The site on this ABM domain-containing protein from Oscillospiraceae poses a mixed chemical problem. Its helices place greasy methionines close to charged side chains, while a neighbouring strand offers backbone groups for hydrogen bonding. A binder has to cover the nonpolar surface while giving the polar groups partners to replace the water it displaces.

Target sequence: MLLLSVKYTARPGGGEKFVREITDSGILDAVRAEDGCISYDYYFSAESPDTVLLIEKWASPEQQEAHIQSAHMAELMNIKEKYILNTAVEKVVL

Starting design, a 113-residue nanobody: QVQLVESGGGLVQPGRSLRLSCAASGYTISNHRLAWYRQAPGKQRELVASIEELGFIYYADSVKGRFTISRDNGKNTVYLQMNSLKPEDTAVYYCNVNYNSYWGQGTQVTVSS

Every structure and every verdict on binding here comes from computation, and none has been tested experimentally. Residues are numbered sequentially along each chain, not by an antibody scheme.

In the starting model, the binder's R33 and Y37 engage target E81, while its E52 and E53 form salt bridges with target K80. Binder L47, F56 and Y58 cover the helical patch formed by target M73, A74 and M77, and CDR3 runs along target residues I84 to T87. Each variant is built on the best design so far, called the working design, and compared with it.

Y58R replaces a CDR2 tyrosine that rests against target M77. For this variant, we would expect binding to be much weaker than the working design's. No reliable binding arrangement emerges. A flexible, charged arginine is probably a poor substitute for an aromatic face beside methionine.

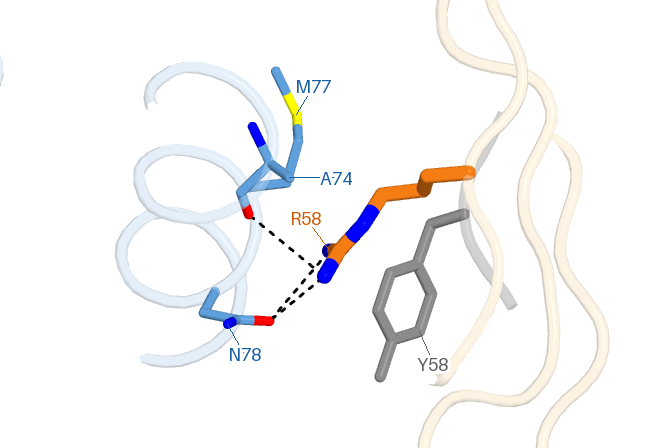
Y58R near target A74, M77 and N78, with the old side chain in gray, the new one in orange and target residues in blue. These views use one predicted model apiece and draw its polar contacts as dashes; only those that persist from model to model count as bonds in the text.

E53D shortens a CDR2 glutamate that pairs with target K80, hydrogen-bonds to T87 and lies against T87 and V89. This form of the binder is predicted to grip the target less tightly. Aspartate keeps the T87 and V89 contacts but loses the salt bridge, and binder Y99 also loses its hydrogen bond to K80. The charge is unchanged, so reach appears to be what matters.

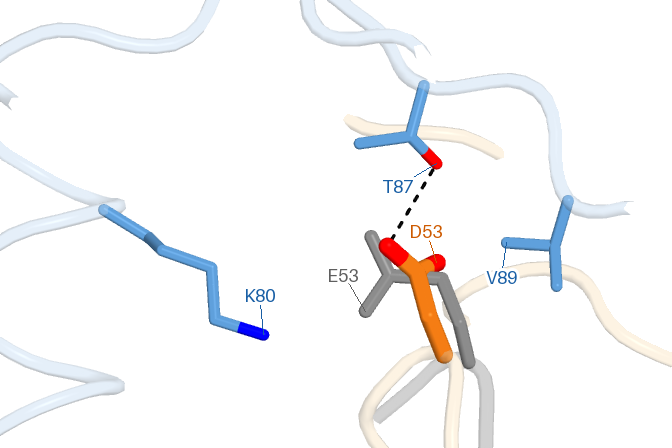
E53D with target K80, T87 and V89.

L54F, Y58D and N98I are introduced together. In CDR2, L54 touches target L4 and Y58 touches target M77; in CDR3, N98 lies against target N86 and hydrogen-bonds to T87, including its backbone. The computed call is much worse, and the complex cannot be modelled with confidence. Added bulk at 54, a charge at 58 and lost hydrogen bonding at 98 could each contribute.

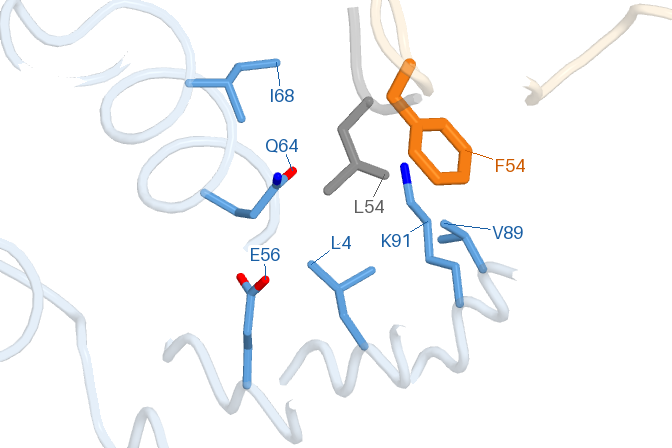
L54F near target L4, E56, Q64, I68, V89 and K91, with the variant laid onto the earlier design's pose.

N98A on its own removes the amide that sits against target N86 and bonds to T87. The resulting nanobody is predicted to be a far looser binder than the working design. It finds no dependable placement on the target, which suggests that the asparagine's hydrogen bonds help hold CDR3 against the strand.

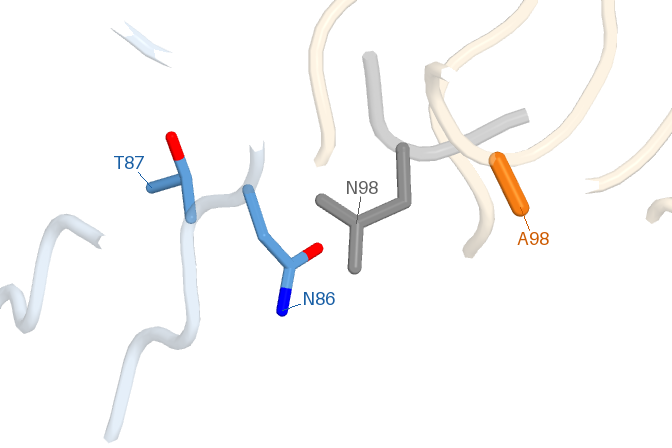
N98A with target N86 and T87.

N98Y puts a large ring with a hydroxyl in place of the same amide, beside target N86 and T87. Versus the working design, this variant is probably much the weaker binder, again without a trustworthy model of the complex. Since both smaller and larger replacements fare poorly, the position seems to need a compact amide's particular hydrogen-bonding geometry.

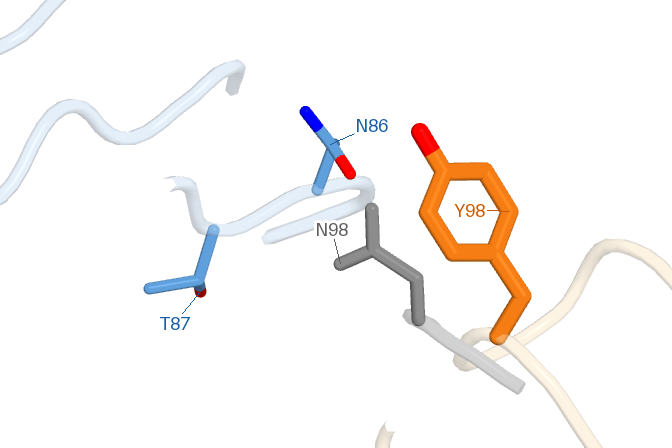
N98Y with target N86 and T87.

L54M, F56V and Y58W alter CDR2 residues that contact, respectively, target L4, target M73 and A74, and target M77. We would expect binding to be far weaker than the working design's. The binder's position becomes uncertain even though all the replacements are hydrophobic. Shape therefore probably matters as well as greasiness, although no single mutation can be blamed.

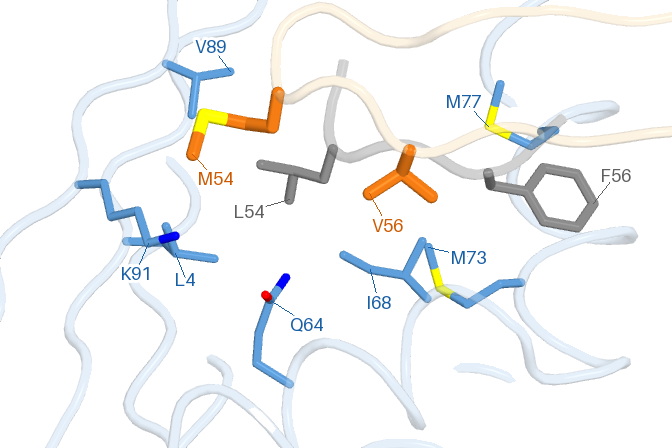
L54M and F56V near target L4, Q64, I68, M73, M77, V89 and K91.

Y58W is next combined with N98L and Y99F. Y58 covers target M77, N98 bonds to target T87, and Y99 in CDR3 lies along target I84 to T87 while hydrogen-bonding to K80. This form is predicted to grip much less tightly, and no convincing complex is obtained. Losing the amide at 98 could be enough, given the single mutations there, so the result says little about the other changes.

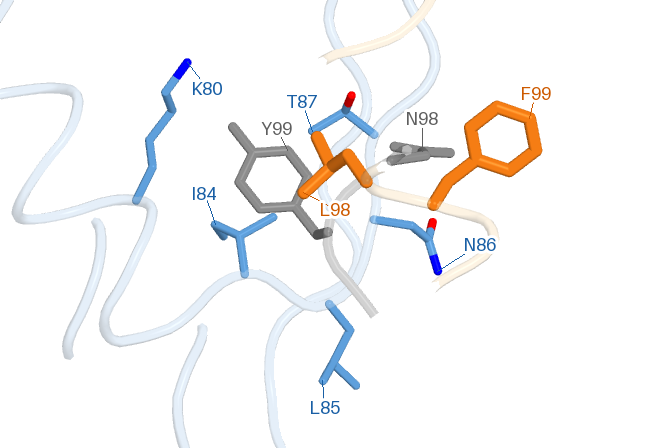
Y99F and N98L near target K80, I84, L85, N86 and T87, with the variant laid onto the earlier design's pose.

S50Y enlarges a CDR2 serine that only grazes target M77. The computed call is better, and the variant becomes the working design. The new ring lies against target E81, and binder F56 extends its contact to M77. In exchange, binder Y37 loses its hydrogen bond to E81, and L47 and Y58 no longer pack against M77. The tyrosine may fill spare room beside the helix, although the contacts show a trade more than a simple gain.

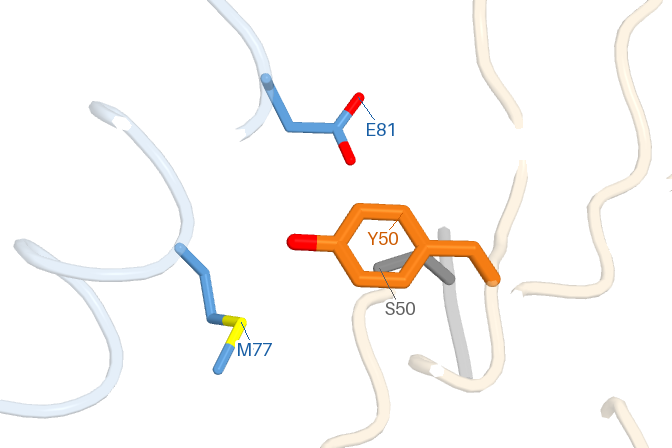
S50Y with target M77 and E81.

Y50K, G55V and N100F change the new tyrosine against target E81, a CDR2 glycine that brushes target I68, and a CDR3 asparagine whose backbone bonds to that of target L85. The result is predicted to be a far looser binder than the working design, with no well-defined bound position. Lysine could in principle pair with E81, but valine may strain a loop that relies on glycine's flexibility. The individual effects cannot be separated.

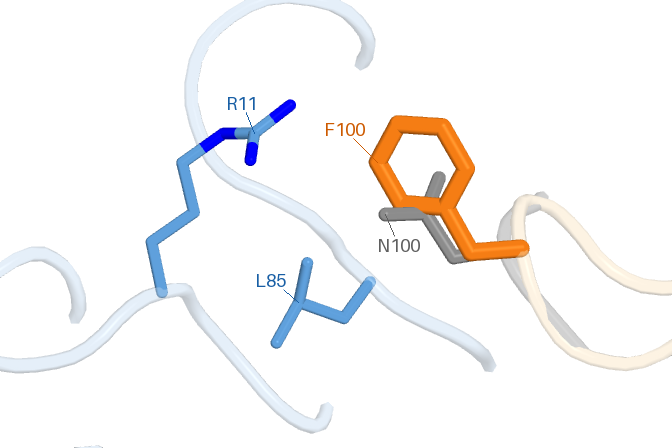
N100F near target R11 and L85, with the variant laid onto the earlier design's pose.

N31Y, L54I and F56Y span CDR1 and CDR2. N31 lightly touches target V89 and K91. L54 now makes only glancing contacts, with target L4, V6, E56, Q64, I68, V89 and K91, while F56 covers target M73, A74 and M77. Versus the working design, this variant is probably much the weaker binder. Y31 and I54 remain in light contact, and Y56 covers the same patch as before. Elsewhere, binder Y50 loses its packing against E81 and Y99 its packing against I84, though Y99 gains a hydrogen bond to K80. These modest shifts do not readily explain so large a drop.

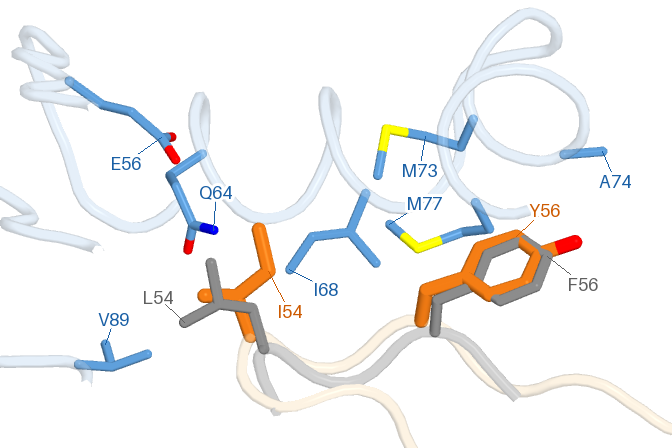
F56Y and L54I near target E56, Q64, I68, M73, A74, M77 and V89.

F56G removes the binder's ring from target M73, A74 and M77 altogether. For this variant, we would expect far weaker binding than the working design's. The model no longer settles on a bound arrangement. Glycine would leave the hydrophobic patch uncovered and may loosen CDR2 as well.

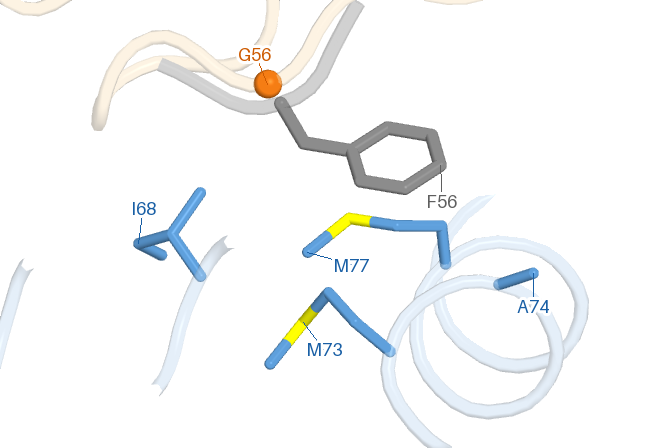
F56G near target I68, M73, A74 and M77, with the variant laid onto the earlier design's pose.

L54Y replaces the leucine that sits loosely among target L4, V6, I68, V89 and their polar neighbours. This form is predicted to grip the target much less tightly, and it cannot be placed reliably. Light contacts need not imply spare room: a rigid tyrosine may be too long for a recess bordered by so many side chains.

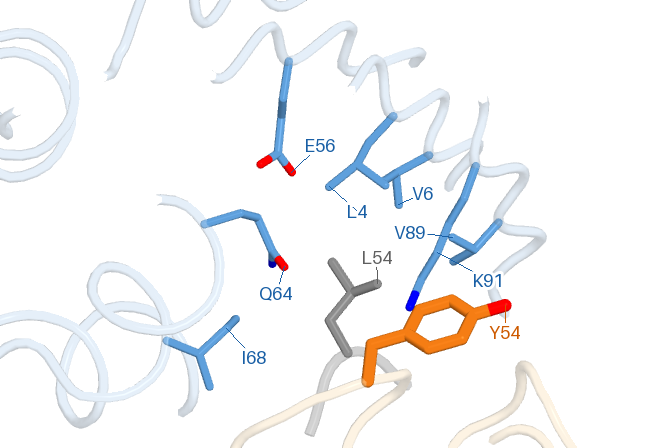
L54Y near target L4, V6, E56, Q64, I68, V89 and K91, with the variant laid onto the earlier design's pose.

N100K changes the CDR3 residue that shares a backbone hydrogen bond with target L85. The computed call is better, and the mutation is carried forward. K100 keeps that bond and also packs against L85, although its charge lies close to the like charge of target R11 and binder E53 loses its hydrogen bond to T87. The lysine's long aliphatic stem may offer enough nonpolar contact to outweigh these costs.

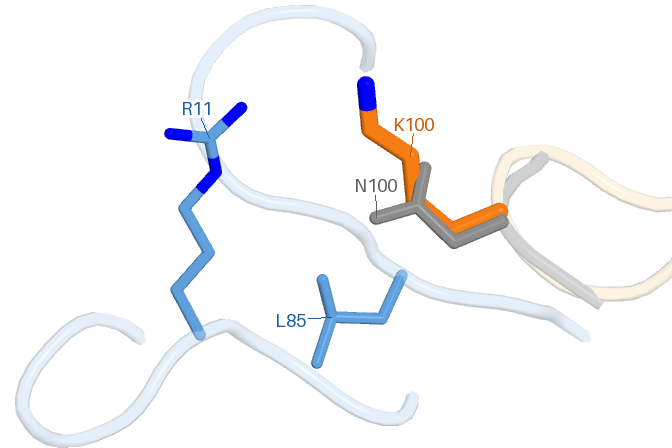
N100K with target R11 and L85.

H32N alters a CDR1 histidine that has only marginal contact with target T87. The resulting nanobody is predicted to be a tighter binder and becomes the working design. N32 is just as marginal, but its neighbour N31 now packs against target V89. The benefit may be indirect, with the smaller residue letting the loop settle closer to the strand.

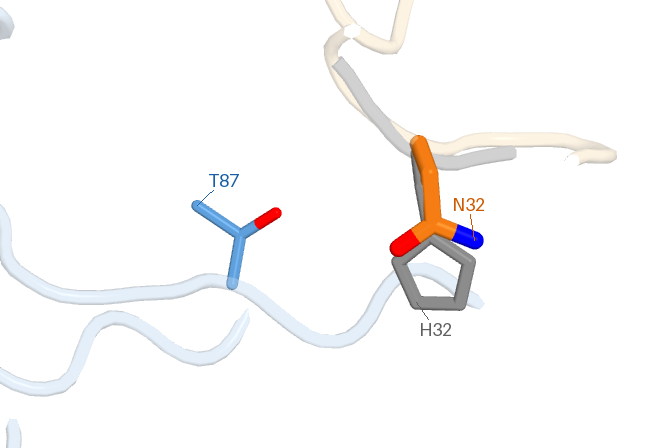
H32N with target T87.

L54Y is tried again, now with K100 and N32 present, and the leucine still skims the recess around target L4, V6, I68 and V89. Versus the working design, the variant is probably much the weaker binder. Once more there is no credible bound model, consistent with a local problem of fit that the changes in the other loops do not relieve.

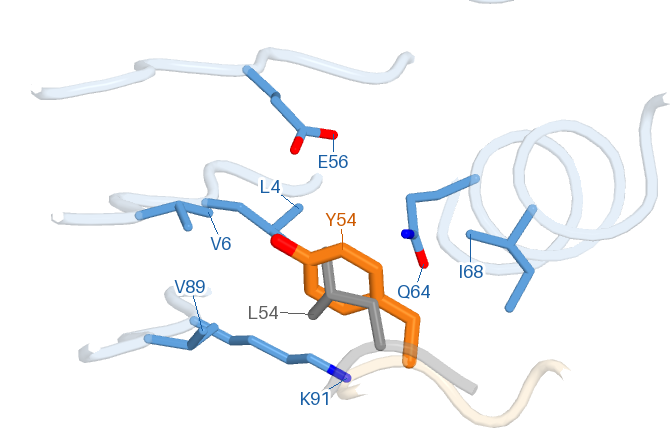
L54Y in the updated design, near target L4, V6, E56, Q64, I68, V89 and K91.

E52D shortens a CDR2 glutamate that lies against target M77 and forms a salt bridge with K80. We would expect binding to be far weaker than the working design's. D52 retains both interactions, but binder Y50 loses its packing against target E81. In this setting the shorter acid may shift the loop in a way that suits the tyrosine poorly, though the contacts hardly account for the size of the effect.

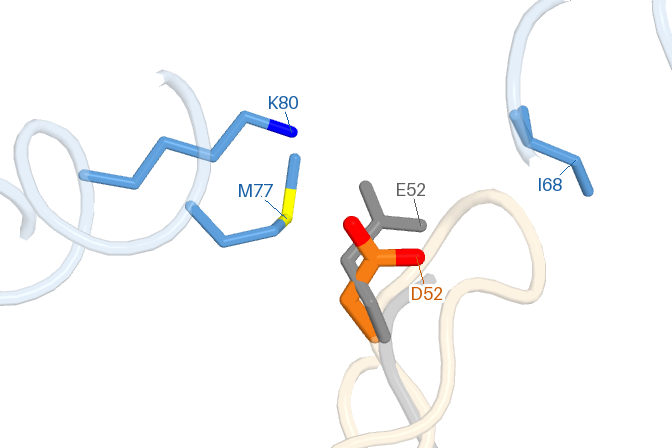
E52D with target I68, M77 and K80.

L34V trims a CDR1 leucine that has no persistent contact with the target. This form is predicted to grip about as tightly as the working design, which is kept unchanged. Valine makes no steady contact either, as might be expected for a conservative swap away from the interface.

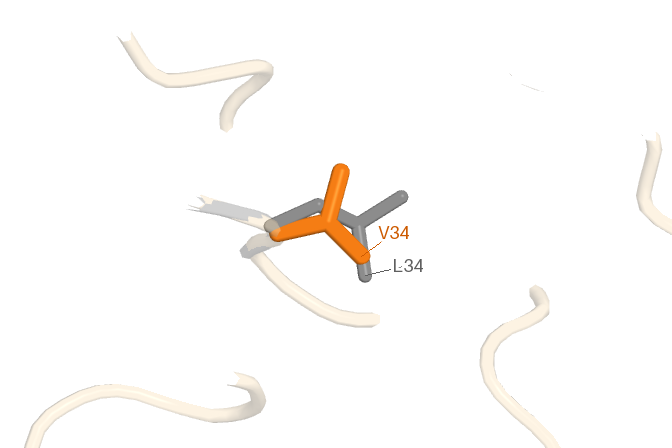
L34V, with no target residue close enough to be drawn.

Y50S, E52D and S101L are made together. Y50 rests on target E81, E52 contacts target M77 and K80, and S101 in CDR3 only brushes target L85 and N86. The computed call is better, and all three mutations are kept. The restored S50 grazes M77, D52 holds the K80 salt bridge without packing against M77, and L101 packs against N86. Binder Y58 returns to M77 and Y99 gains packing against K80 and E81, while E53 loses its packing against T87. No mutation can take sole credit. Because E52D alone fares so poorly, its effect appears to depend on context, perhaps on the size of residue 50 or on the added CDR3 contact.

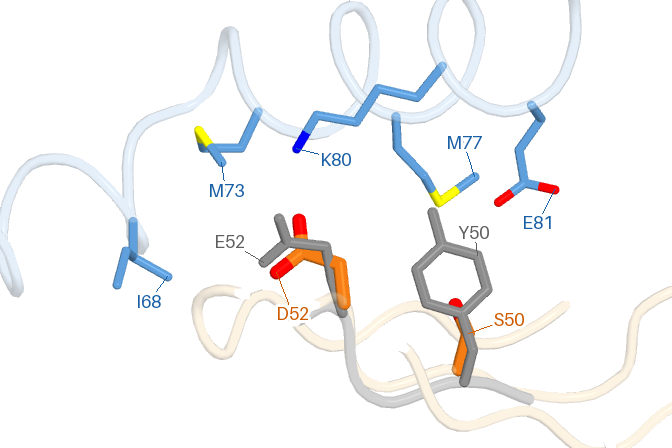
E52D and Y50S near target I68, M73, M77, K80 and E81.

This variant is the best design overall. It differs from the start by H32N, E52D, N100K and S101L, is predicted to bind far better, and has a confidently modelled interface.

Final sequence: QVQLVESGGGLVQPGRSLRLSCAASGYTISNNRLAWYRQAPGKQRELVASIDELGFIYYADSVKGRFTISRDNGKNTVYLQMNSLKPEDTAVYYCNVNYKLYWGQGTQVTVSS

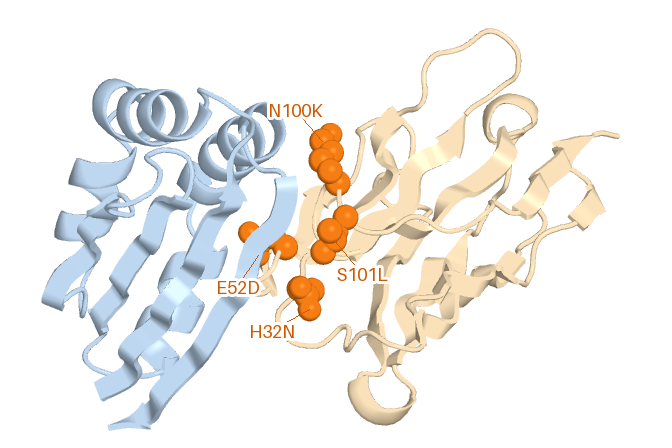
The whole final complex, with the target in pale blue, the binder in pale orange and the side chains that differ from the start as orange spheres.

The predictions favor a binder that meets each part of this site with matching chemistry. On the helical side, they favor aromatic cover for target M73, A74 and M77, supplied by binder F56 and Y58. The target's charges are met by opposite ones: binder R33 for E81, and acids at 52 and 53 for K80. Position 53 appears to need glutamate's length, whereas the preferred acid at 52 and the value of a ring at 50 seem to depend on the surrounding residues.

Along the strand, the predictions favor asparagine at binder position 98 to hydrogen-bond with target T87, Y99 spread across K80, E81 and I84 to T87, and a backbone bond from position 100 to L85. Lysine at 100 and asparagine at 32 each improve predicted binding, and leucine at 101 adds contact with target N86 in the best design. The changes to avoid are replacing the amide at 98, stripping the ring from 56, putting arginine at 58, shortening the acid at 53 and forcing tyrosine into position 54, where no tested variant improves on leucine.